# A minibinder on the strands of a DUF3168 protein

We start with a helical binder of 63 residues, modelled against the strands of a DUF3168 domain-containing protein from Sphingobacterium.

Here is the starting binder: MIKLTKEQEEELEEAYKNGQNFPDKVSDVVDKVDKDLEISSLEDFLEAWDVVVDFAEEVFKNN

And here is the target: MEVKHELNISEEIISHLRNKEVFKTDDIHFSSGSKQRPSKYKLILANVLFAMKDDITSNVNGYINVNVQDNDKVWIEYISELIALYLDEVVIGGYQFEYTSEHLFKVSENLYFKNLKFKFASL

Predicted complex (target, then binder):
Amino acid sequence: MEVKHELNISEEIISHLRNKEVFKTDDIHFSSGSKQRPSKYKLILANVLFAMKDDITSNVNGYINVNVQDNDKVWIEYISELIALYLDEVVIGGYQFEYTSEHLFKVSENLYFKNLKFKFASL
Amino acid sequence: MIKLTKEQEEELEEAYKNGQNFPDKVSDVVDKVDKDLEISSLEDFLEAWDVVVDFAEEVFKNN
């Protein structure tokens, strides 16, 4: 087995979300594969947490974050529900995704961050 | 600073050696760290993931 750090999975997720009508606005910012988190509003981040390739089957599975950051909790809850809806059980780029958990954090007085976690596996 | 307990480290080592679904075990151990420490800050949440993933990668390198 080997550990994989695949930026392409994050980019596929972001591309998929950007194609949805509700996400086609010029004030929503997307980022993929970055460890740095800018203090921007209306920010959607995707990054792979951990992934492994099975040496025998060549199947890859792991976990990915899709995070939502803003000053408005109502917007965060609305957008995160849509992200979970669009990505749960979806097939993108040869991977199937499963929504597993969420966690909301207050980062500062005017900044909230919601972590959405998805399990993924190659088909 | 977040640190894994011996039990948590042994869970990861055993899962790897026994051919269990290692990514699922990594996620389970993060959840246990989160719960046991009652993590409430984003920085600690991210640190828990980093610590568990770093150890999981060390297990992989050493086996």
């Amino acid at each position: 087995m080997e550990v994989k750090h695949e930026l392409n999975i994050s980019e596929e997720i972001i591309s998929h979300l950007r194609n949805k009508e509700v996400f086609k606005t010029d004030d929503i910012h997307f980022s993929s594969g970055s460890k740095q988190r800018p203090s921007k509003y209306k920010l959607i981040l995707a990054n792979v947490l951990f992934a492994m390739k099975d040496d025998i089957t060549s199947n890859v599975n792991g976990y990915i974050n899709v995070n939502v950051q803003d000053n408005d909790k109502v917007w965060i809850e609305y957008i995160s529900e849509l992200i979970a809806l669009y990505l749960d059980e979806v097939v993108i780029g040869g991977y199937q995704f499963e929504y597993t958990s969420e966690h909301l954090f207050k980062v500062s007085e005017n900044l909230y961050f919601k972590n959405l976690k998805f399990k993924f596996a190659s088909l | 600073m977040i640190k894994l307990t011996k039990e948590q480290e042994e869970e990861l080592e055993e899962a790897y050696k026994n051919g269990q679904n290692f990514p699922d075990k990594v996620s389970d151990v993060v959840d246990k760290v989160d719960k046991d420490l009652e993590i409430s800050s984003l920085e600690d949440f991210l640190e828990a993931w980093d610590v568990v993933v770093d150890f999981a990668e060390e297990v992989f390198k050493n086996n």

The binder's second and third helices make the contacts. Its Phe22, Pro23, Val26, Ala56 and Phe60 gather around a hydrophobic patch formed by target Phe50 and Met52. Further along, binder Leu42 and Phe45 meet target Phe105, while binder Asp24 and Asp31 pair with target Lys119 and Lys117.

Every structure and outcome here comes from computation, not from an assay. We compare each design with the best so far, which we call the parent sequence.

## Around the target's Phe50 and Tyr63

Take Pro23Leu/Trp49Met first. Binder Pro23 nestles among target Phe50, Met52, Asn61, Gly62 and Tyr63, and binder Trp49 rests on target Leu49. The predicted change in binding is a large decrease. The variant cannot be placed reliably, so we have no new contacts to inspect. Leucine may fit poorly in proline's niche, but either mutation could be responsible.

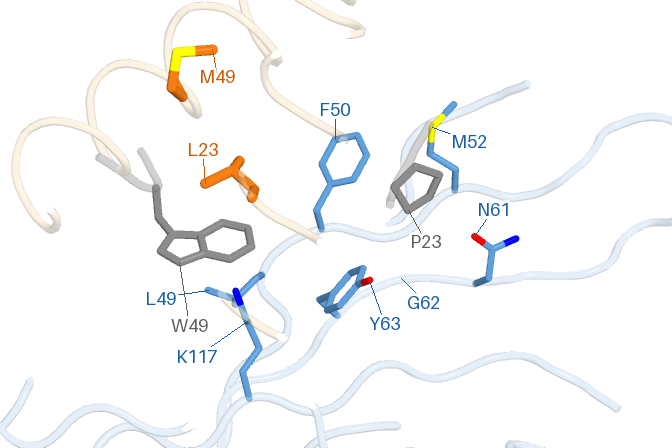
Pro23Leu/Trp49Met laid onto the parent pose near target Leu49, Phe50 and Tyr63, with old side chains gray, new ones orange and target residues blue. In every panel, a dashed line is a polar contact in that particular model; the discussion ignores those that don't recur across predictions.

Pro23Ile/Glu57Asp changes the same proline along with binder Glu57, which touches target Val3 and hydrogen-bonds to target His5. Introduced into the parent sequence, the pair produces a large loss in predicted binding. Again no dependable pose emerges. Suspicion falls on losing the proline, since both designs share that change.

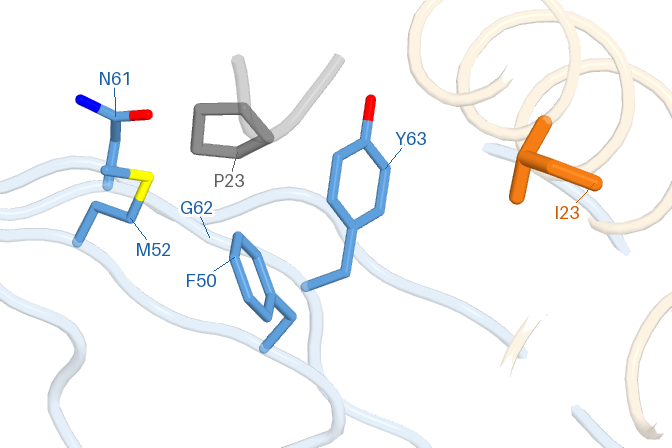
Pro23Ile laid onto the parent pose among target Phe50, Met52 and Tyr63.

## Toward the target's Arg37, Phe105 and Lys117

Glu43Asp shortens an acid on the third helix that has no steady partner. The effect on predicted binding is neutral. The aspartate only grazes target Arg37, probably too lightly to matter.

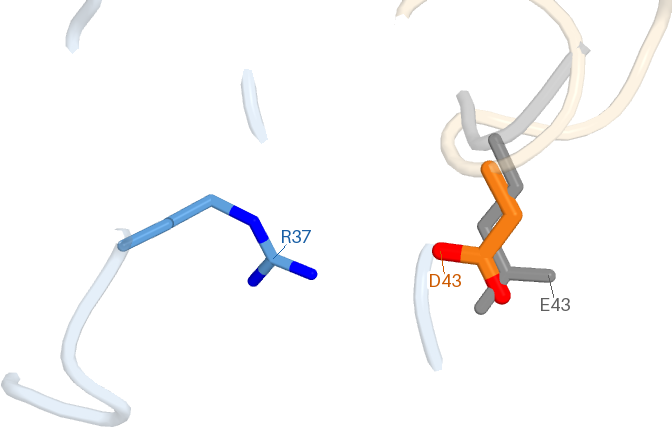
Glu43Asp beside target Arg37.

Now consider Phe45Tyr/Glu57Asp/Phe60Asp. Binder Phe45 lies against target Phe105 and Asn115, Glu57 against target Val3 and His5, and Phe60 against the target's first three residues and Met52. Together the mutations yield a binder predicted to be about equivalent to the parent sequence. The tyrosine hydrogen-bonds to target His103 and Lys117, but the aspartates contact almost nothing, and binder Ser27 and Asp31 lose that lysine. Gains and losses may cancel.

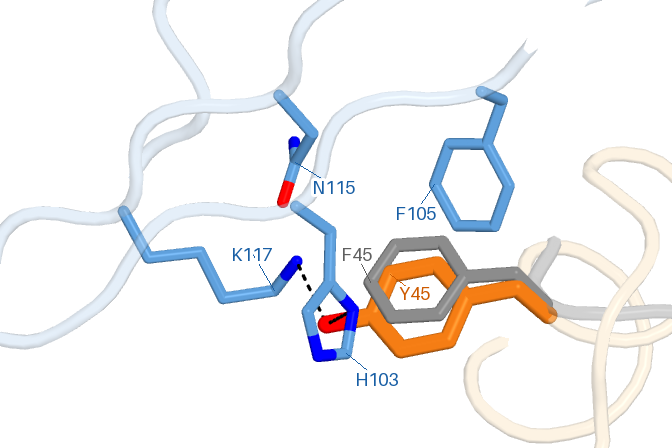
Phe45Tyr with target His103, Phe105, Asn115 and Lys117.

In Ser27Phe/Leu46Ile/Val53Ser, the old serine touches target Tyr63 and hydrogen-bonds to target Lys117. The leucine brushes target Arg37, and the valine brushes target Leu49 and Phe50. Following these mutations, the complex is predicted to be less stable. Its pose is uncertain, so crowding by the new phenylalanine is only one possible explanation.

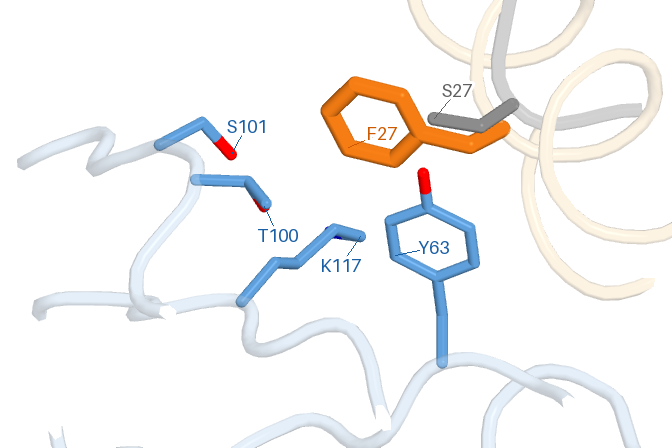
Ser27Phe near target Tyr63, Thr100, Ser101 and Lys117.

Ser40Phe/Phe45Arg replaces a loop serine that skims target Phe105 and the ring that lies on target Phe105 and Asn115. The combination is unfavorable for predicted binding, and no reliable pose results. Perhaps arginine, bringing positive charge near target Lys117, is a poor substitute for an aromatic ring. Our parent sequence is still the starting one.

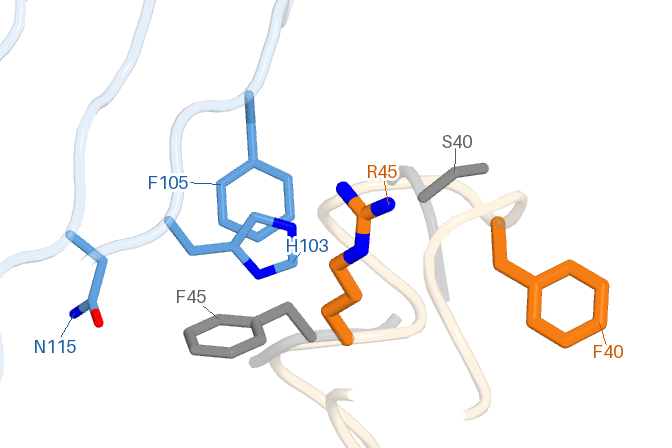
Ser40Phe/Phe45Arg laid onto the parent pose near target His103, Phe105 and Asn115.

## The strand from target Leu49 to Met52

Phe22Met/Glu57Tyr exchanges a ring on target Phe50 and Met52, and the glutamate beside target Val3 and His5. Computed binding increases, and this becomes the parent sequence. The methionine keeps target Met52, while the tyrosine covers target Phe50 and Met52 and hydrogen-bonds to the backbone of target Ala51. Fuller coverage of the patch may help, though we cannot divide the credit.

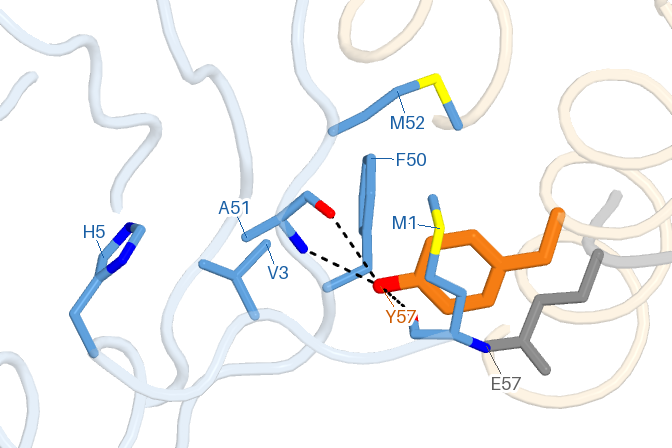
Glu57Tyr with target Val3, His5, Phe50, Ala51 and Met52.

Next is Trp49Gln, where the tryptophan now touches target Leu49, Tyr63 and Lys117. Introduced into the parent sequence, it produces a gain in predicted binding, and we carry it forward. Glutamine retains target Leu49 and adds a hydrogen bond to target Asn65. The binder also shifts, with its Asn21 and Asp24 hydrogen-bonding to target Asn61 and Tyr63. Removing the bulky ring plausibly lets the helices settle better.

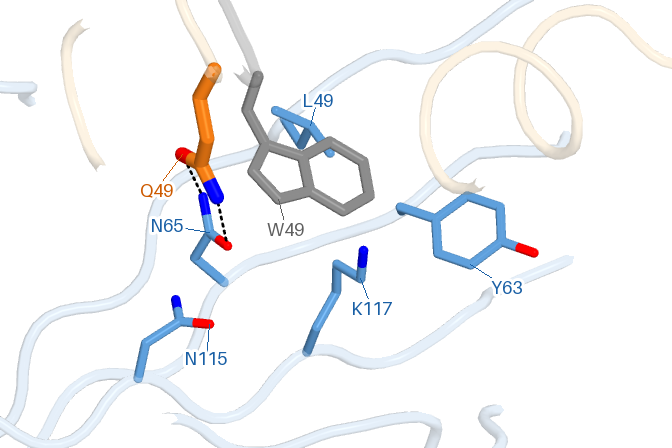
Trp49Gln among target Leu49, Tyr63, Asn65 and Lys117.

That brings us to Glu43Asp/Tyr57Glu/Phe60Ile. Binder Glu43 has no steady contact, Tyr57 has moved onto target Glu2, and Phe60 touches target Met1 and Met52. The trio yields a binder predicted to be tighter, and all three mutations stay. The pose shifts again: the aspartate forms a salt bridge with target Arg37, the glutamate meets target Val3 and Phe50, and the isoleucine sits against target Val3, Phe50 and Met52. A compact hydrophobic side chain may suit that corner, but the isoleucine is not tested alone.

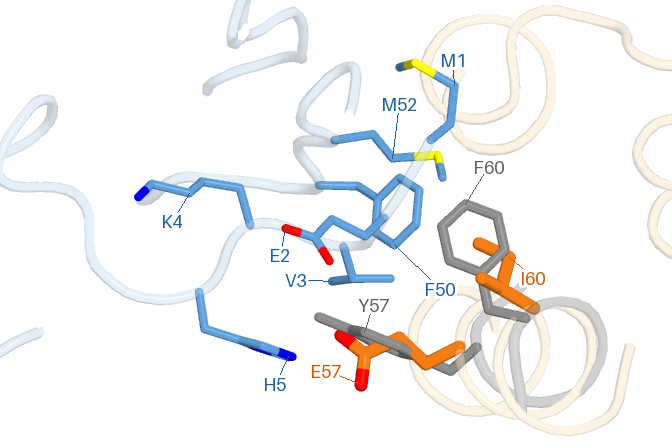
Tyr57Glu/Phe60Ile near target Met1, Glu2, Val3, Phe50 and Met52.

What about Met22Gln, at the methionine resting on target Met52? Following this mutation, the modelled complex is far less stable. Glutamine still reaches target Met52, and binder Glu57 loses target Phe50, which hardly explains so large a drop. A likely cost is burying a polar amide against a greasy surface.

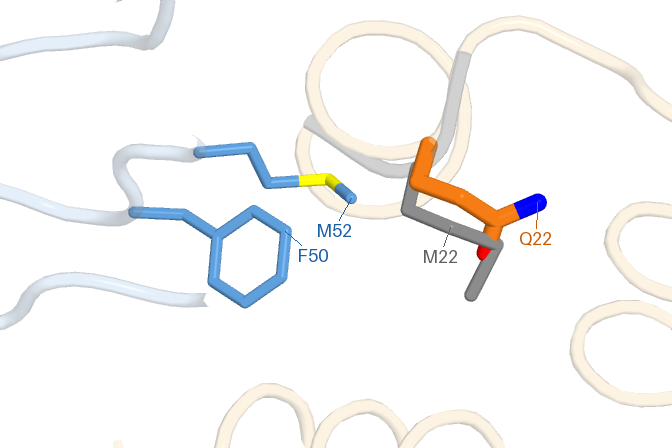
Met22Gln beside target Phe50 and Met52.

## The second helix and the target's lysines

Asp34Val replaces an acid that touches target Phe105 and forms a salt bridge with target Lys117. The mutation is favorable for predicted binding and joins the parent sequence. Valine keeps the contact with the ring, binder Ser27 regains its hydrogen bond to target Lys117, and binder Leu46 meets target Ser34. A nonpolar neighbor for that ring seems worth more than the salt bridge.

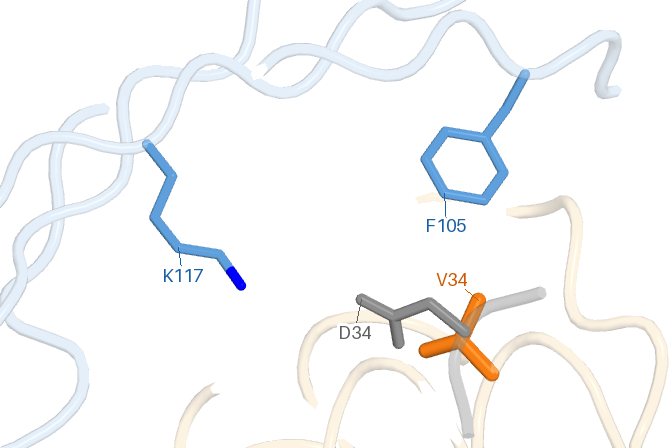
Asp34Val with target Phe105 and Lys117.

Asp24Pro/Gln49Ser alters two polar positions. The aspartate hydrogen-bonds to target Tyr63 and pairs with target Lys119; the glutamine touches target Leu49 and hydrogen-bonds to target Asn65. Predicted binding shows essentially no change, so the parent sequence stands. Proline leans on target Tyr63, and serine scarcely reaches target Leu49. The lost bonds may be dispensable, or offset by new contacts such as binder Ala56 on target Phe50.

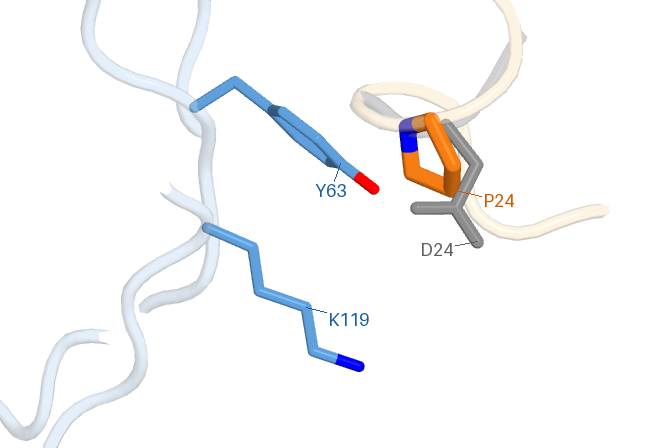
Asp24Pro with target Tyr63 and Lys119.

Asp24Glu lengthens that same partner of target Tyr63 and Lys119. Placed in the parent sequence, it produces no net change in computed binding and is not kept. Glutamate touches the tyrosine but loses both the hydrogen bond and the salt bridge, again suggesting that neither is essential.

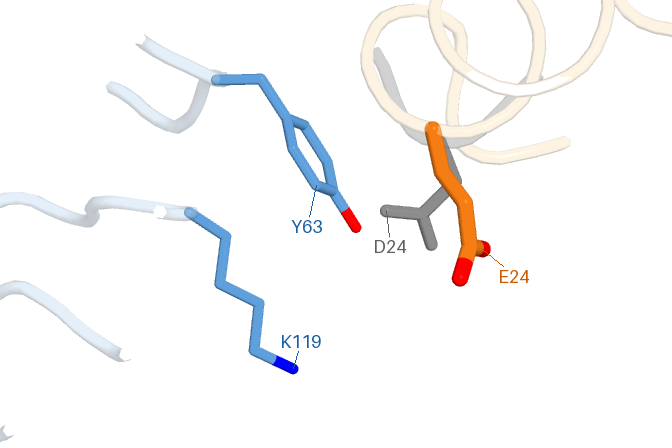
Asp24Glu with target Tyr63 and Lys119.

Now take Asn21Leu/Val26Tyr/Ser27Asp. The loop asparagine hydrogen-bonds to target Asn61, the valine touches target Leu49 and Phe50, and the serine meets target Tyr63 and Lys117. The predicted effect on binding is strongly detrimental. Leucine finds no steady partner, tyrosine lies on target Phe50 and Met52, and aspartate gains a salt bridge to target Lys117. Binder Met22 and Pro23 both lose contacts, so the larger ring may be displacing its neighbors.

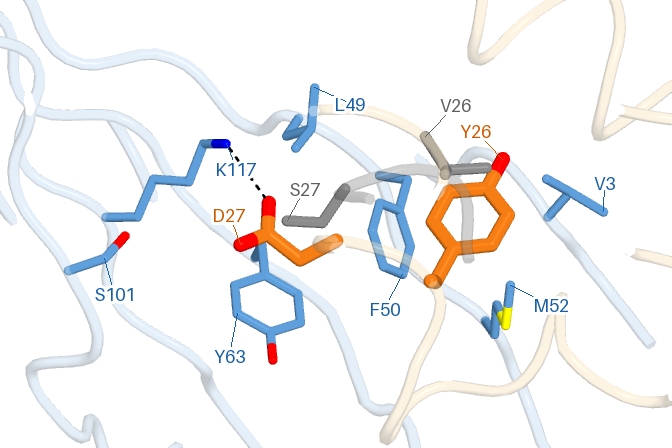
Val26Tyr/Ser27Asp among target Leu49, Phe50, Met52, Tyr63 and Lys117.

Pro23Lys changes only the proline, seated between the hydrophobic patch and target Asn61, Gly62 and Tyr63. It yields a binder expected to be looser. Lysine keeps those three residues, even hydrogen-bonding to the asparagine, but gives up target Phe50 and Met52. Binder Asn21 and Asp24 lose contacts too. This supports the idea that proline's compact ring fits the niche particularly well.

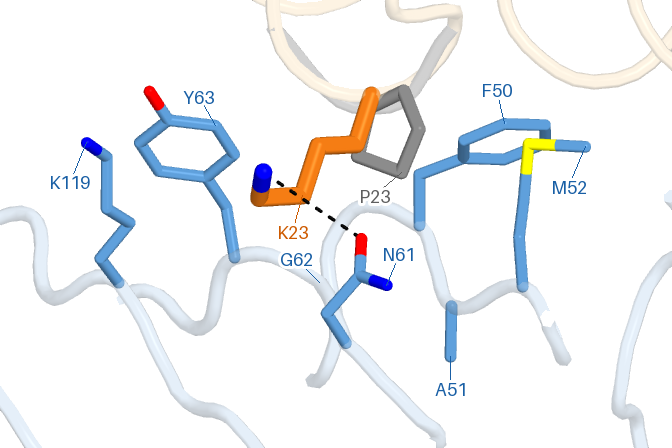
Pro23Lys among target Phe50, Met52, Asn61, Gly62 and Tyr63.

## The binder's acidic positions

Asp43Glu reverses an earlier mutation, at the aspartate now paired with target Arg37. Afterward the modelled complex is about equally stable, and the parent sequence keeps aspartate. Glutamate makes only glancing contact with the arginine, so that salt bridge probably contributes little.

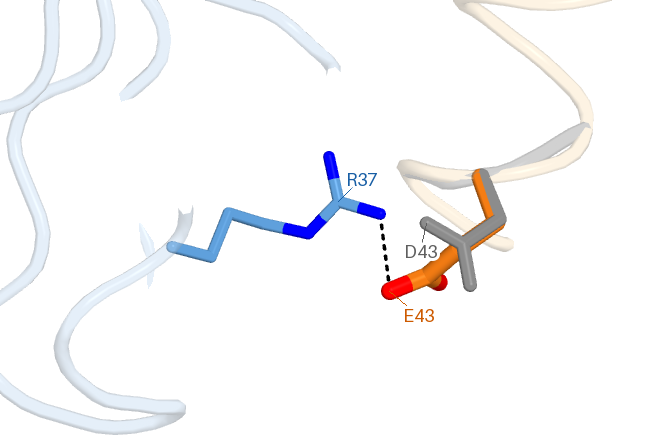
Asp43Glu beside target Arg37.

In Asp31Glu/Val34Asp/Glu57Tyr, the old residues contact target Lys117, Phe105 and Val3, respectively. The set is predicted to be unfavorable for binding. Both new acids pair with target Lys117, and the tyrosine reaches target Phe50 and the Ala51 backbone, while binder Ser27 loses its hydrogen bond. Giving up valine is a plausible cause, given its benefit alone, although the other mutations may contribute.

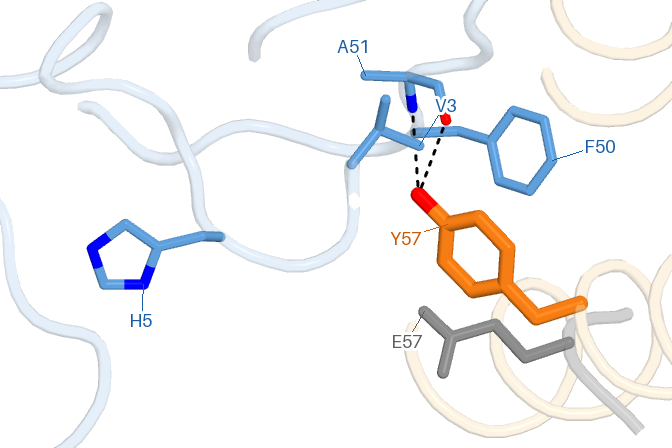
Glu57Tyr near target Val3, His5, Phe50 and Ala51.

Asp54Glu lengthens a third-helix acid with no lasting target contact. Computed binding is essentially unchanged, and the mutation is left out. Glutamate finds no partner either, presumably because this position lies outside the interface.

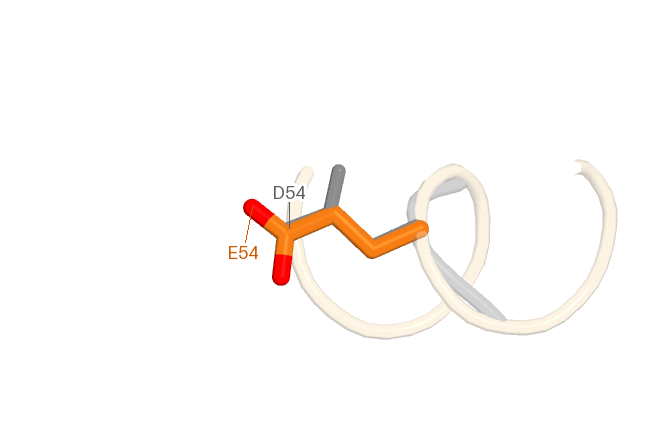
Asp54Glu, with no target residue close enough to be drawn.

## The interface as a whole

The best design is the one formed by adding Asp34Val, and its predicted binding is far better than that of the start. The two differ by Phe22Met/Asp34Val/Glu43Asp/Trp49Gln/Phe60Ile.

Here is its sequence: MIKLTKEQEEELEEAYKNGQNMPDKVSDVVDKVVKDLEISSLDDFLEAQDVVVDFAEEVIKNN

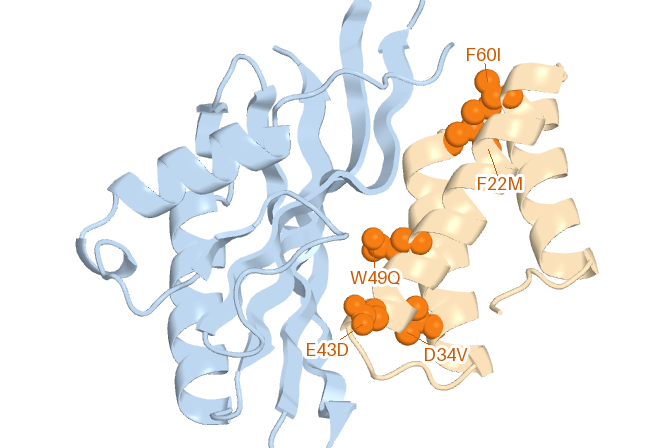
The final complex, with the target pale blue, the binder pale orange and side chains that differ from the start as orange spheres.

So what does this target want? The predictions favor close nonpolar cover for its Phe50 and Met52. The clearest evidence is for proline at binder position 23 and a hydrophobic residue such as methionine at 22. Binder Val26, Val53 and Ile60 complete that cover, though those positions change only alongside others.

Against target Phe105, the predictions favor valine over aspartate at binder position 34 and, less certainly, an aromatic ring at 45. At binder position 49 they prefer glutamine to bulky tryptophan, and serine appears tolerable.

Salt bridges seem to matter less. Binder Asp31 keeps its bridge to target Lys117, but those from binder positions 24 and 43 can go at little predicted cost. What the predictions warn against is replacing the proline, putting a polar side chain at 22 or an acid at 34, and possibly crowding the second helix with large rings at 26 or 27.